# A nanobody against a bacterial GNAT family N-acetyltransferase

A tryptophan stands out in this binding site on a bacterial GNAT family N-acetyltransferase. It belongs to a surface made of strands, a loop carrying an aspartate, and a helical stretch. The binder is a nanobody (VHH). Every structure here comes from a model, and every effect on binding is computed from those structures rather than measured.

Target sequence: MWPDKDLSFVQLEEDVDGHHFGLYVGNVLVTVISLFVEDNRAQFRKFATLRQEQGKGYGSKLLEFTLQEAQRRGAVTVWCNARASKVAFYRKFGLQPTDSVFRKAGVDYVILEKALI

Starting nanobody: DVQLVESGGGLVQPGGSLRLSCAASGFTFSDSVLGWFRQAPGKEREFIGAIFVGSDIAYYADSEQGRFTISRDNSKNTLYLQMNSLRPEDTAVYYCAKRVVREGYIPGLKPEFYWGQGTLVTVSS

In silico complex, binder last:
């Protein structure tokens, strides 16, 4: 149906802490992300694509889905802790660097935010 | 004890290029996050971009259109700003800044900076 693979967006689980989504290509779970909505703000975390499936746009598709889910769930702002090496990728989706940076386990992070509506 | 000294400012014609330097001392250069800001006459200080010195990963303000490049030389403890295709609206005092970085995310903590003295760039024919 779609270009060369059957894609499906699935909510893997839901718990008191958040909503966990996945993108399947056929029967293979390729990309995952966790969305946490509190008050009118949302945070996403644990965004990862299988190594051998990276660079094929799957992460972009799941991130777009997740941002729409955040908005549907009432969030007016979405944010994340981004590795410094990924800032350029996230900016493509309207996530902008804030003044907040930190280091954790030797990895540099910057906090990114996007206004939703 | 943190010292940041900018240099390389001056008069340049529109369309020209200029490289600013920031000599750093008083901290471990390779563990730092350094950035460039500018302040045009009558305007607020504007973020240009920053670099994670250790990983050599730079990022830029949304308003930047690829004319400016941030780099560093660890052997000289020096941060650079390469400015190309300069326009009169780029006239400003350019500042080097060191961001305070903490272990882990601390909600509500406001960013802290150490600032250099600035170097004046004038773009005029």
């Amino acid at each position: 149906m779609w270009p060369d693979k059957d894609l499906s967006f699935v909510q893997l689980e839901e718990d008191v802490d958040g909503h966990h989504f996945g993108l399947y290509v056929g029967n293979v779970l390729v990309t995952v992300i966790s969305l946490f909505v509190e008050d009118n703000r949302a945070q996403f975390r644990k965004f990862a694509t299988l190594r051998q499936e990276q660079g094929k746009g799957y992460g972009s598709k799941l991130l777009e889905f997740t941002l729409q889910e955040a908005q549907r769930r009432g969030a007016v702002t979405v944010w994340c802790n981004a590795r410094a090496s990924k800032v350029a990728f996230y900016r493509k989706f309207g996530l902008q660097p804030t003044d907040s940076v930190f280091r954790k386990a030797g990895v540099d992070y910057v906090i990114l935010e996007k206004a939703l509506i | 004890d943190v010292q940041l000294v900018e240099s390389g400012g001056g008069l340049v014609q529109p369309g020209g290029s200029l490289r600013l330097s920031c000599a750093a001392s008083g901290f471990t250069f390779s563990d730092s996050v350094l950035g460039w800001f500018r302040q045009a006459p009558g305007k607020e200080r504007e973020f240009i971009g920053a670099i994670f010195v250790g990983s050599d990963i730079a990022y830029y303000a949304d308003s930047e259109q690829g004319r400016f490049t941030i780099s560093r030389d660890n052997s000289k403890n020096t941060l650079y700003l390469q400015m190309n295709s300069l326009r009169p609206e780029d006239t400003a005092v350019y500042y080097c800044a060191k961001r305070v970085v903490r272990e882990g995310y601390i909600p509500g903590l406001k960013p802290e900076f150490y600032w250099g003295q600035g170097t004046l760039v004038t773009v005029s024919s």

Residues are numbered sequentially along each chain, without an antibody numbering scheme. At the start, the binder's CDR2 lies against target A84, S85, P97, V101 and D108. CDR3 follows the target from D99 to A105 and reaches the tryptophan, W79, while CDR1 hydrogen-bonds to target R103. Each design makes a substitution in the template, meaning the best design so far.

## CDR3 and the aspartate loop

Q: What does R99→H do? In CDR3, binder R99 hydrogen-bonds to the backbone of target D99 and rests against target V101.

A: The design outperforms the starting nanobody in silico and becomes the template. Histidine keeps both interactions, while binder F47 gains contact with target T98 and D99, and binder P111 with target S100. The shorter side chain may let its neighbours settle closer to the loop.

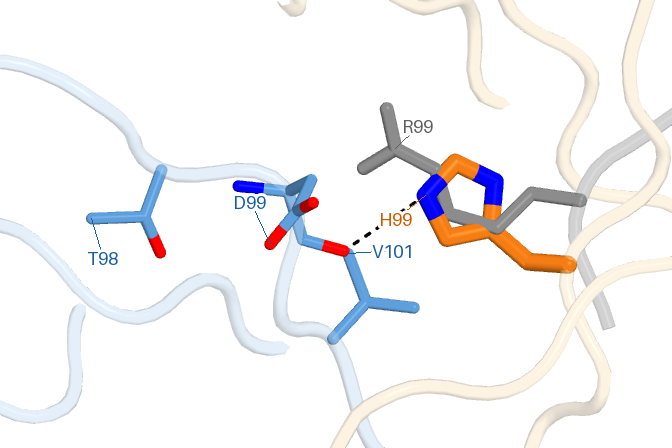
Binder R99→H, with the old side chain in gray, the new one in orange, and target T98, D99 and V101 in blue. Throughout, dashed lines are the polar contacts of just the one model drawn; the text goes by what most predictions agree on, which may be fewer bonds.

Q: Binder F113, also in CDR3, leans on target D99. How does F113→W fare?

A: Predicted binding is weaker, so F113 stays. Tryptophan still meets target D99, and target V101 gains a contact from binder V33 and a hydrogen bond to its backbone from binder H99. These gains do not explain the loss, though the larger ring may be harder to accommodate.

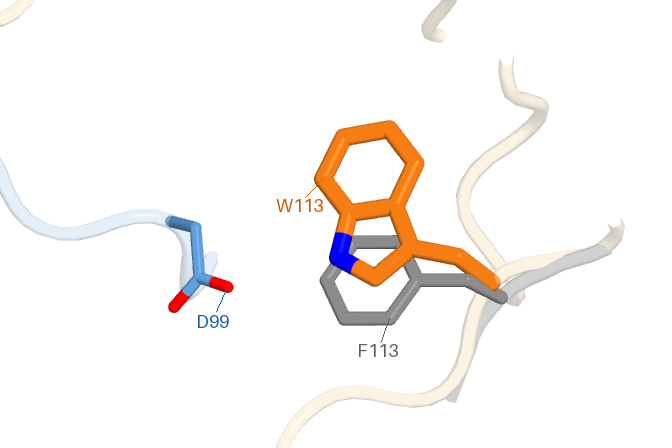
Binder F113→W beside target D99.

## CDR2 and the helical stretch

Q: What follows from I57→V, where the binder's CDR2 isoleucine touches target A84 and S85?

A: This design is a poorer predicted binder than the template, which keeps I57. Valine reaches target A84 but no longer S85. Being a carbon shorter, it probably covers less of the helical surface.

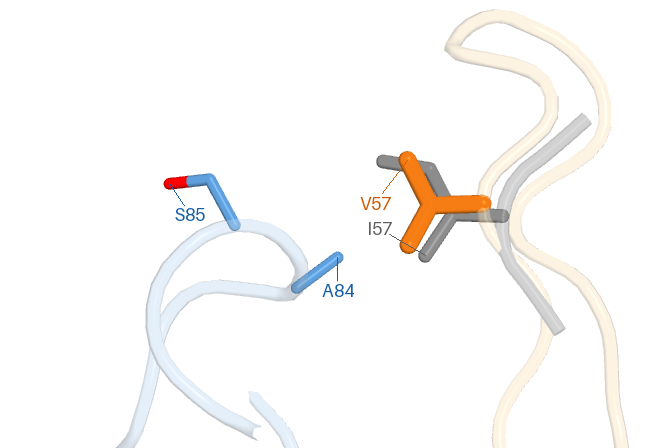
Binder I57→V beside target A84 and S85.

## Along the loop from target P97 to S100

Q: In CDR3, binder P111 sits against target D99 and S100. What happens with P111→N?

A: It underperforms the template in silico and is dropped. Asparagine stays against target S100 and hydrogen-bonds to both D99 and S100. Such bonds may do little more than replace bonds to water, while removing proline may loosen CDR3.

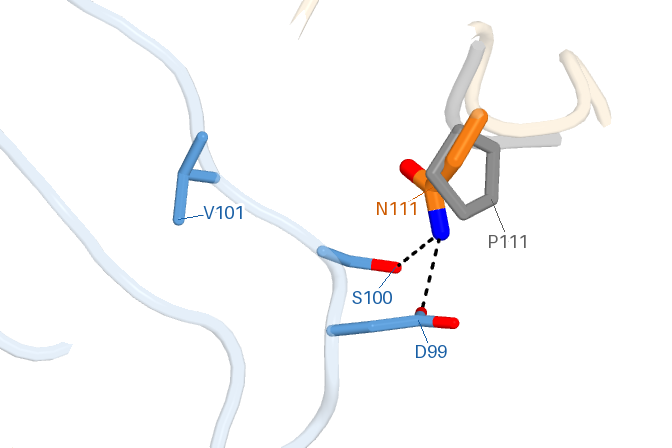
Binder P111→N with target D99, S100 and V101.

Q: What is the effect of Y59→D, which replaces a CDR2 ring lying on target P97 and V110?

A: Predicted binding is far weaker, and the template retains Y59. The model cannot place this variant reliably, so its contacts are unknown. A short, charged side chain is plausibly a poor match for the nonpolar patch that the ring covers.

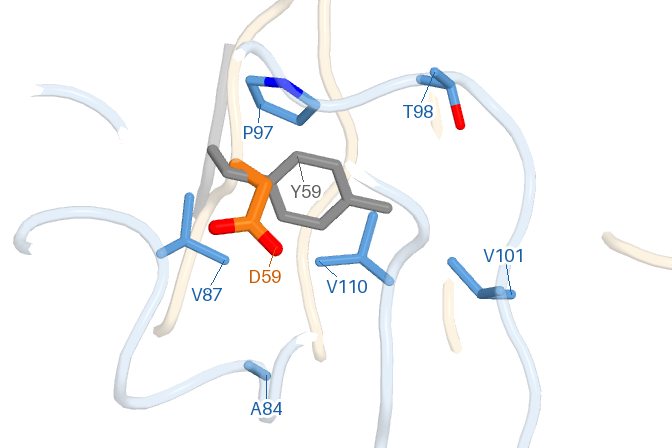
Binder Y59→D laid onto the template's pose, with target A84, V87, P97, T98, V101 and V110.

## The strand from target V101 to K104

Q: The binder's own V101, in CDR3, contacts target F102 and R103. What does V101→I change?

A: Predicted binding is about the same, and the template keeps valine. Isoleucine touches the same residues, and binder V33 picks up a contact with target V101. There seems to be room for the extra carbon but little to gain from it.

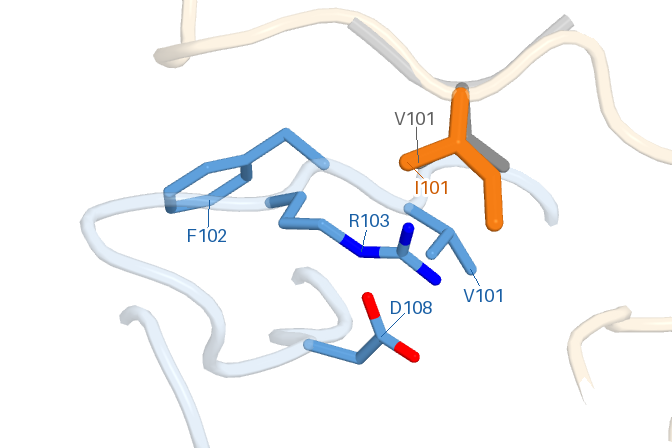
Binder V101→I with target V101, F102, R103 and D108.

Q: Binder V33, in CDR1, only grazes target R103. How does V33→F turn out?

A: The design is a much poorer predicted binder, so V33 stays. Phenylalanine comes to rest on target V101, a contact that does not account for the drop. One possibility is that its bulk disturbs the neighbouring binder residues that already meet this strand.

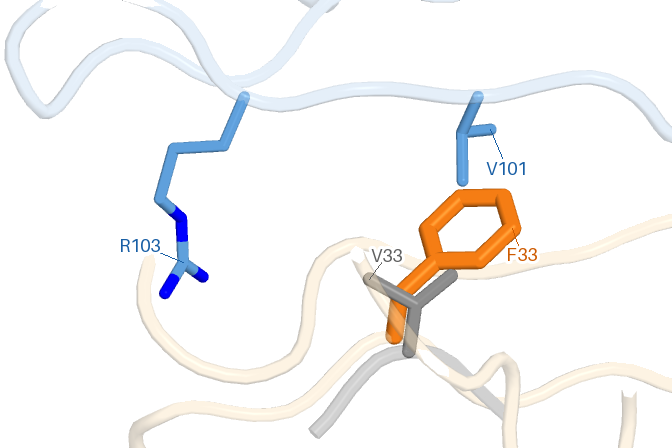
Binder V33→F with target V101 and R103.

Q: What about G104→F, at a CDR3 glycine whose backbone hydrogen-bonds to the backbone of target R103?

A: Predicted binding is stronger, and F104 joins H99 in the template. The new residue loses that hydrogen bond and only brushes target F102. Binder E103 also gives up its contact with target K104 and its bond to the backbone of target A105.

In exchange, binder Y105 reaches target S100 and binder P107 meets target W79. Glycine allows backbone shapes that other residues resist, so the benefit may come from a rearranged CDR3 more than from contact made by the ring itself.

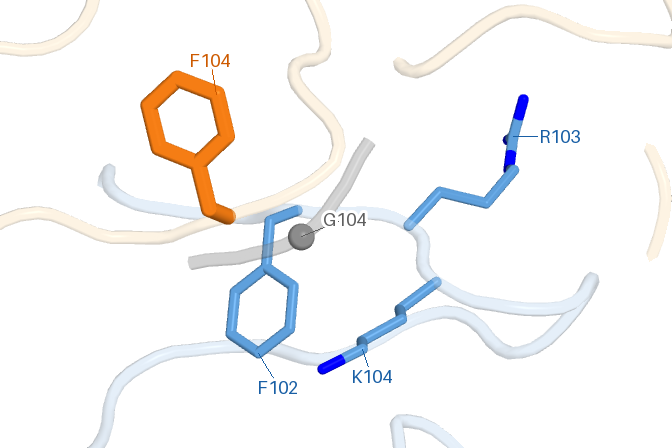
Binder G104→F with target F102, R103 and K104.

## The patch around target P97 and V110

Q: Binder Y59 covers target P97 and V110. What comes of removing its hydroxyl with Y59→F?

A: The result is a better predicted binder, and F59 is carried forward with H99 and F104. The ring keeps both contacts and adds target V101. Without a polar hydroxyl to accommodate, it probably fits more snugly among these nonpolar side chains.

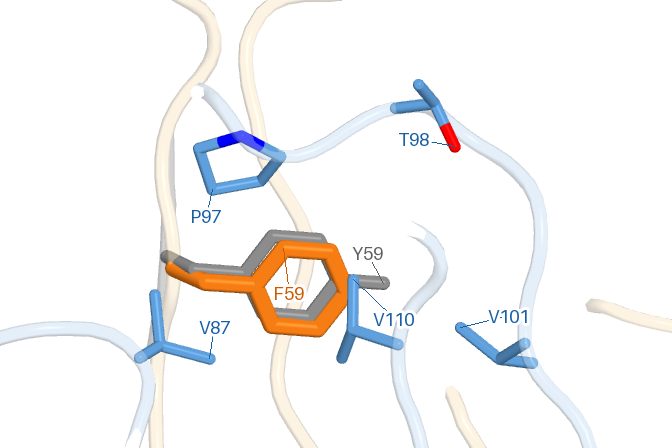
Binder Y59→F with target V87, P97, T98, V101 and V110.

Q: Binder F59 now touches target P97, V101 and V110. How does F59→L compare?

A: It underperforms the template in silico by a wide margin and is set aside. Leucine holds target P97 and V110 and adds A84 and V87, but loses V101. Elsewhere, binder D31 forms a salt bridge with target R103, and binder H99 leans on target D99. The patch appears to favor a broad, flat ring, for which these new contacts do not compensate.

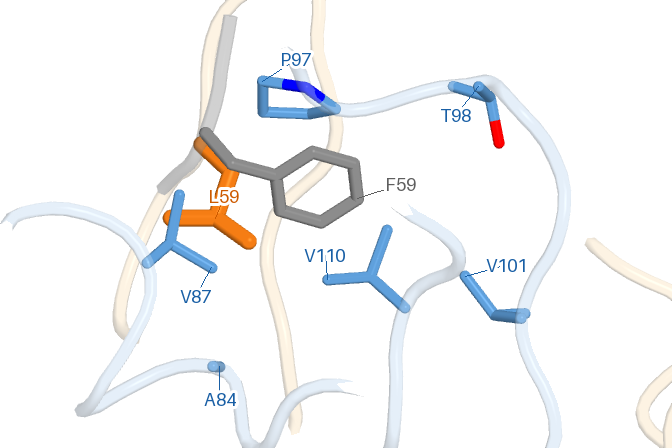
Binder F59→L with target A84, V87, P97, T98, V101 and V110.

## Around target R103 and D99

Q: What does V101→Y do, given that this binder valine nestles against target F102 and R103?

A: Predicted binding is weaker, and valine remains. Tyrosine touches target V101 and R103 and hydrogen-bonds to the latter, while binder D31 gains a salt bridge to the same arginine. Contact with target F102 is lost, however, suggesting that a compact aliphatic side chain fits better beside that ring.

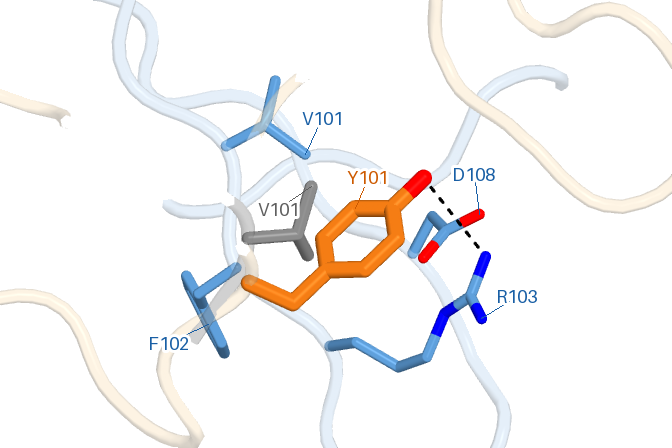
Binder V101→Y with target V101, F102, R103 and D108.

Q: Binder F113 still rests on target D99. What is the result of F113→H?

A: The design is about level with the template in silico, and F113 is kept. Histidine makes only glancing contact with target D99, while binder P111 gains contact with target S100. With tryptophan's result in mind, modest ring size may matter more here than close contact with the aspartate.

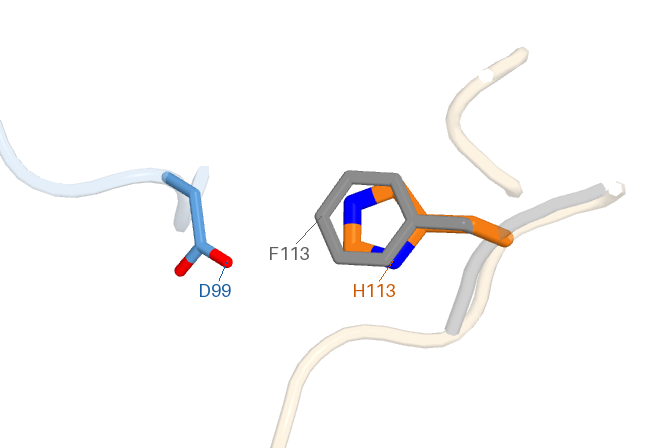
Binder F113→H beside target D99.

Q: In CDR1, binder D31 makes a backbone hydrogen bond to target R103. How does D31→N fare?

A: Predicted binding is essentially unchanged, so the template keeps D31. Asparagine makes the same bond. Because that bond uses the backbone, it probably depends little on the side chain's charge.

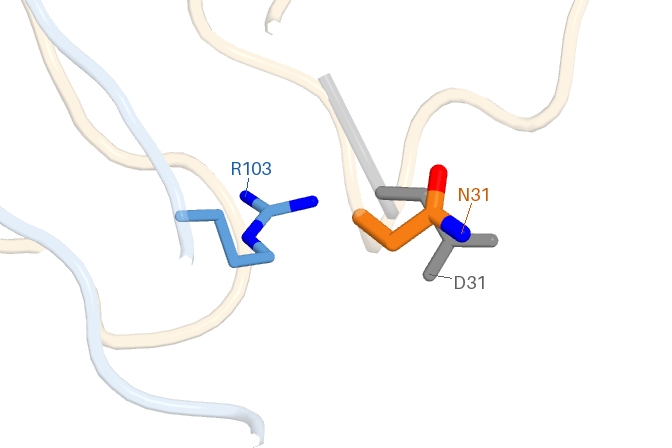
Binder D31→N beside target R103.

Q: What happens with E103→W, where the binder's CDR3 glutamate just skims target F102, R103 and K104?

A: This is a far poorer predicted binder, and E103 stays. Tryptophan touches the same residues just as lightly, so the contacts leave the result unexplained. A negative charge may suit the nearby target arginine and lysine better than a large ring with little to lie against.

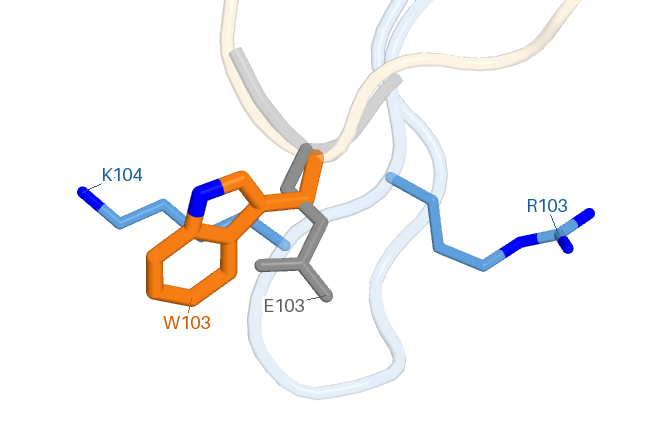
Binder E103→W with target R103 and K104.

## CDR2 at the nonpolar patch

Q: The ring of binder F59 spans target P97, V101 and V110. What does F59→M do?

A: Predicted binding is much weaker, and the template retains F59. Methionine keeps target P97 and V110 but misses V101, although binder V33 now touches that valine and binder D31 forms a salt bridge with target R103. As with leucine, a nonpolar side chain seems insufficient without the ring's shape.

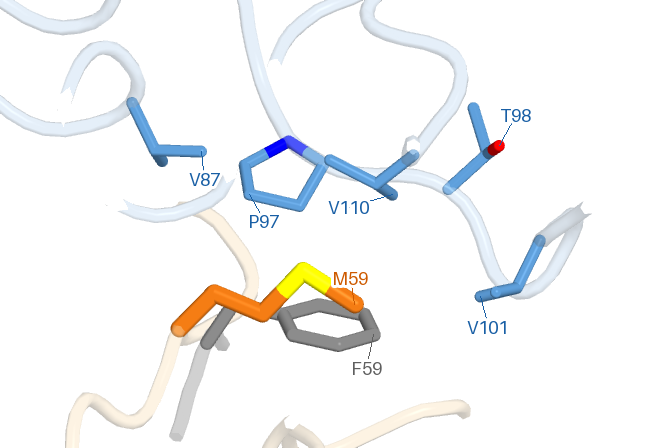
Binder F59→M with target V87, P97, T98, V101 and V110.

## The whole interface

The best design is R99→H + G104→F + Y59→F. It far outperforms the starting nanobody in silico, and its interface is modelled with confidence.

Final nanobody: DVQLVESGGGLVQPGGSLRLSCAASGFTFSDSVLGWFRQAPGKEREFIGAIFVGSDIAFYADSEQGRFTISRDNSKNTLYLQMNSLRPEDTAVYYCAKHVVREFYIPGLKPEFYWGQGTLVTVSS

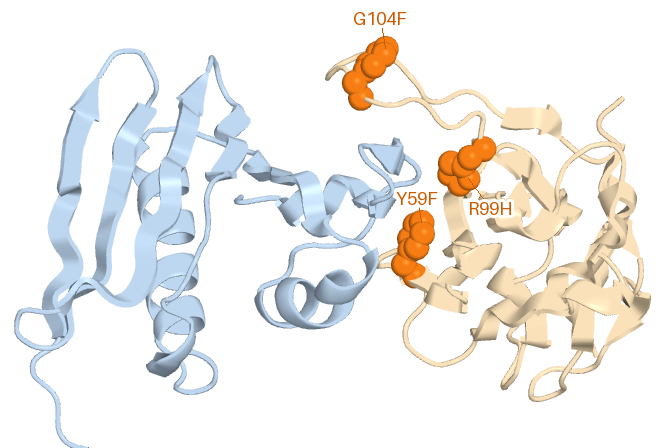
The final complex, with the target in pale blue, the binder in pale orange, and the side chains from R99→H + G104→F + Y59→F as orange spheres.

## What the target wants from a binder

The predictions favor an aromatic ring at binder position 59, against target P97, V101 and V110. Phenylalanine does best, followed by tyrosine, while leucine, methionine and aspartate fall far behind. Nearby, isoleucine is preferred to valine at binder 57. Binder F52 also covers target A84, V101, D108 and V110, though no substitution tests it.

In CDR3, the predictions favor histidine over arginine at 99, a compact aliphatic side chain at 101, phenylalanine over glycine at 104, proline over asparagine at 111, and a single ring at 113. The modelled interface also includes backbone pairing between binder R102 and target R103, binder Y105 and P107 against target W79, and the nanobody's framework residues F37 and F47 against target D99.

The predictions argue against large aromatic replacements at binder 33, 101 and 103, and against tryptophan at 113. They also give no reason to trade a well-fitted nonpolar side chain for an extra hydrogen bond or salt bridge, since several designs gain such bonds and are still poorer predicted binders.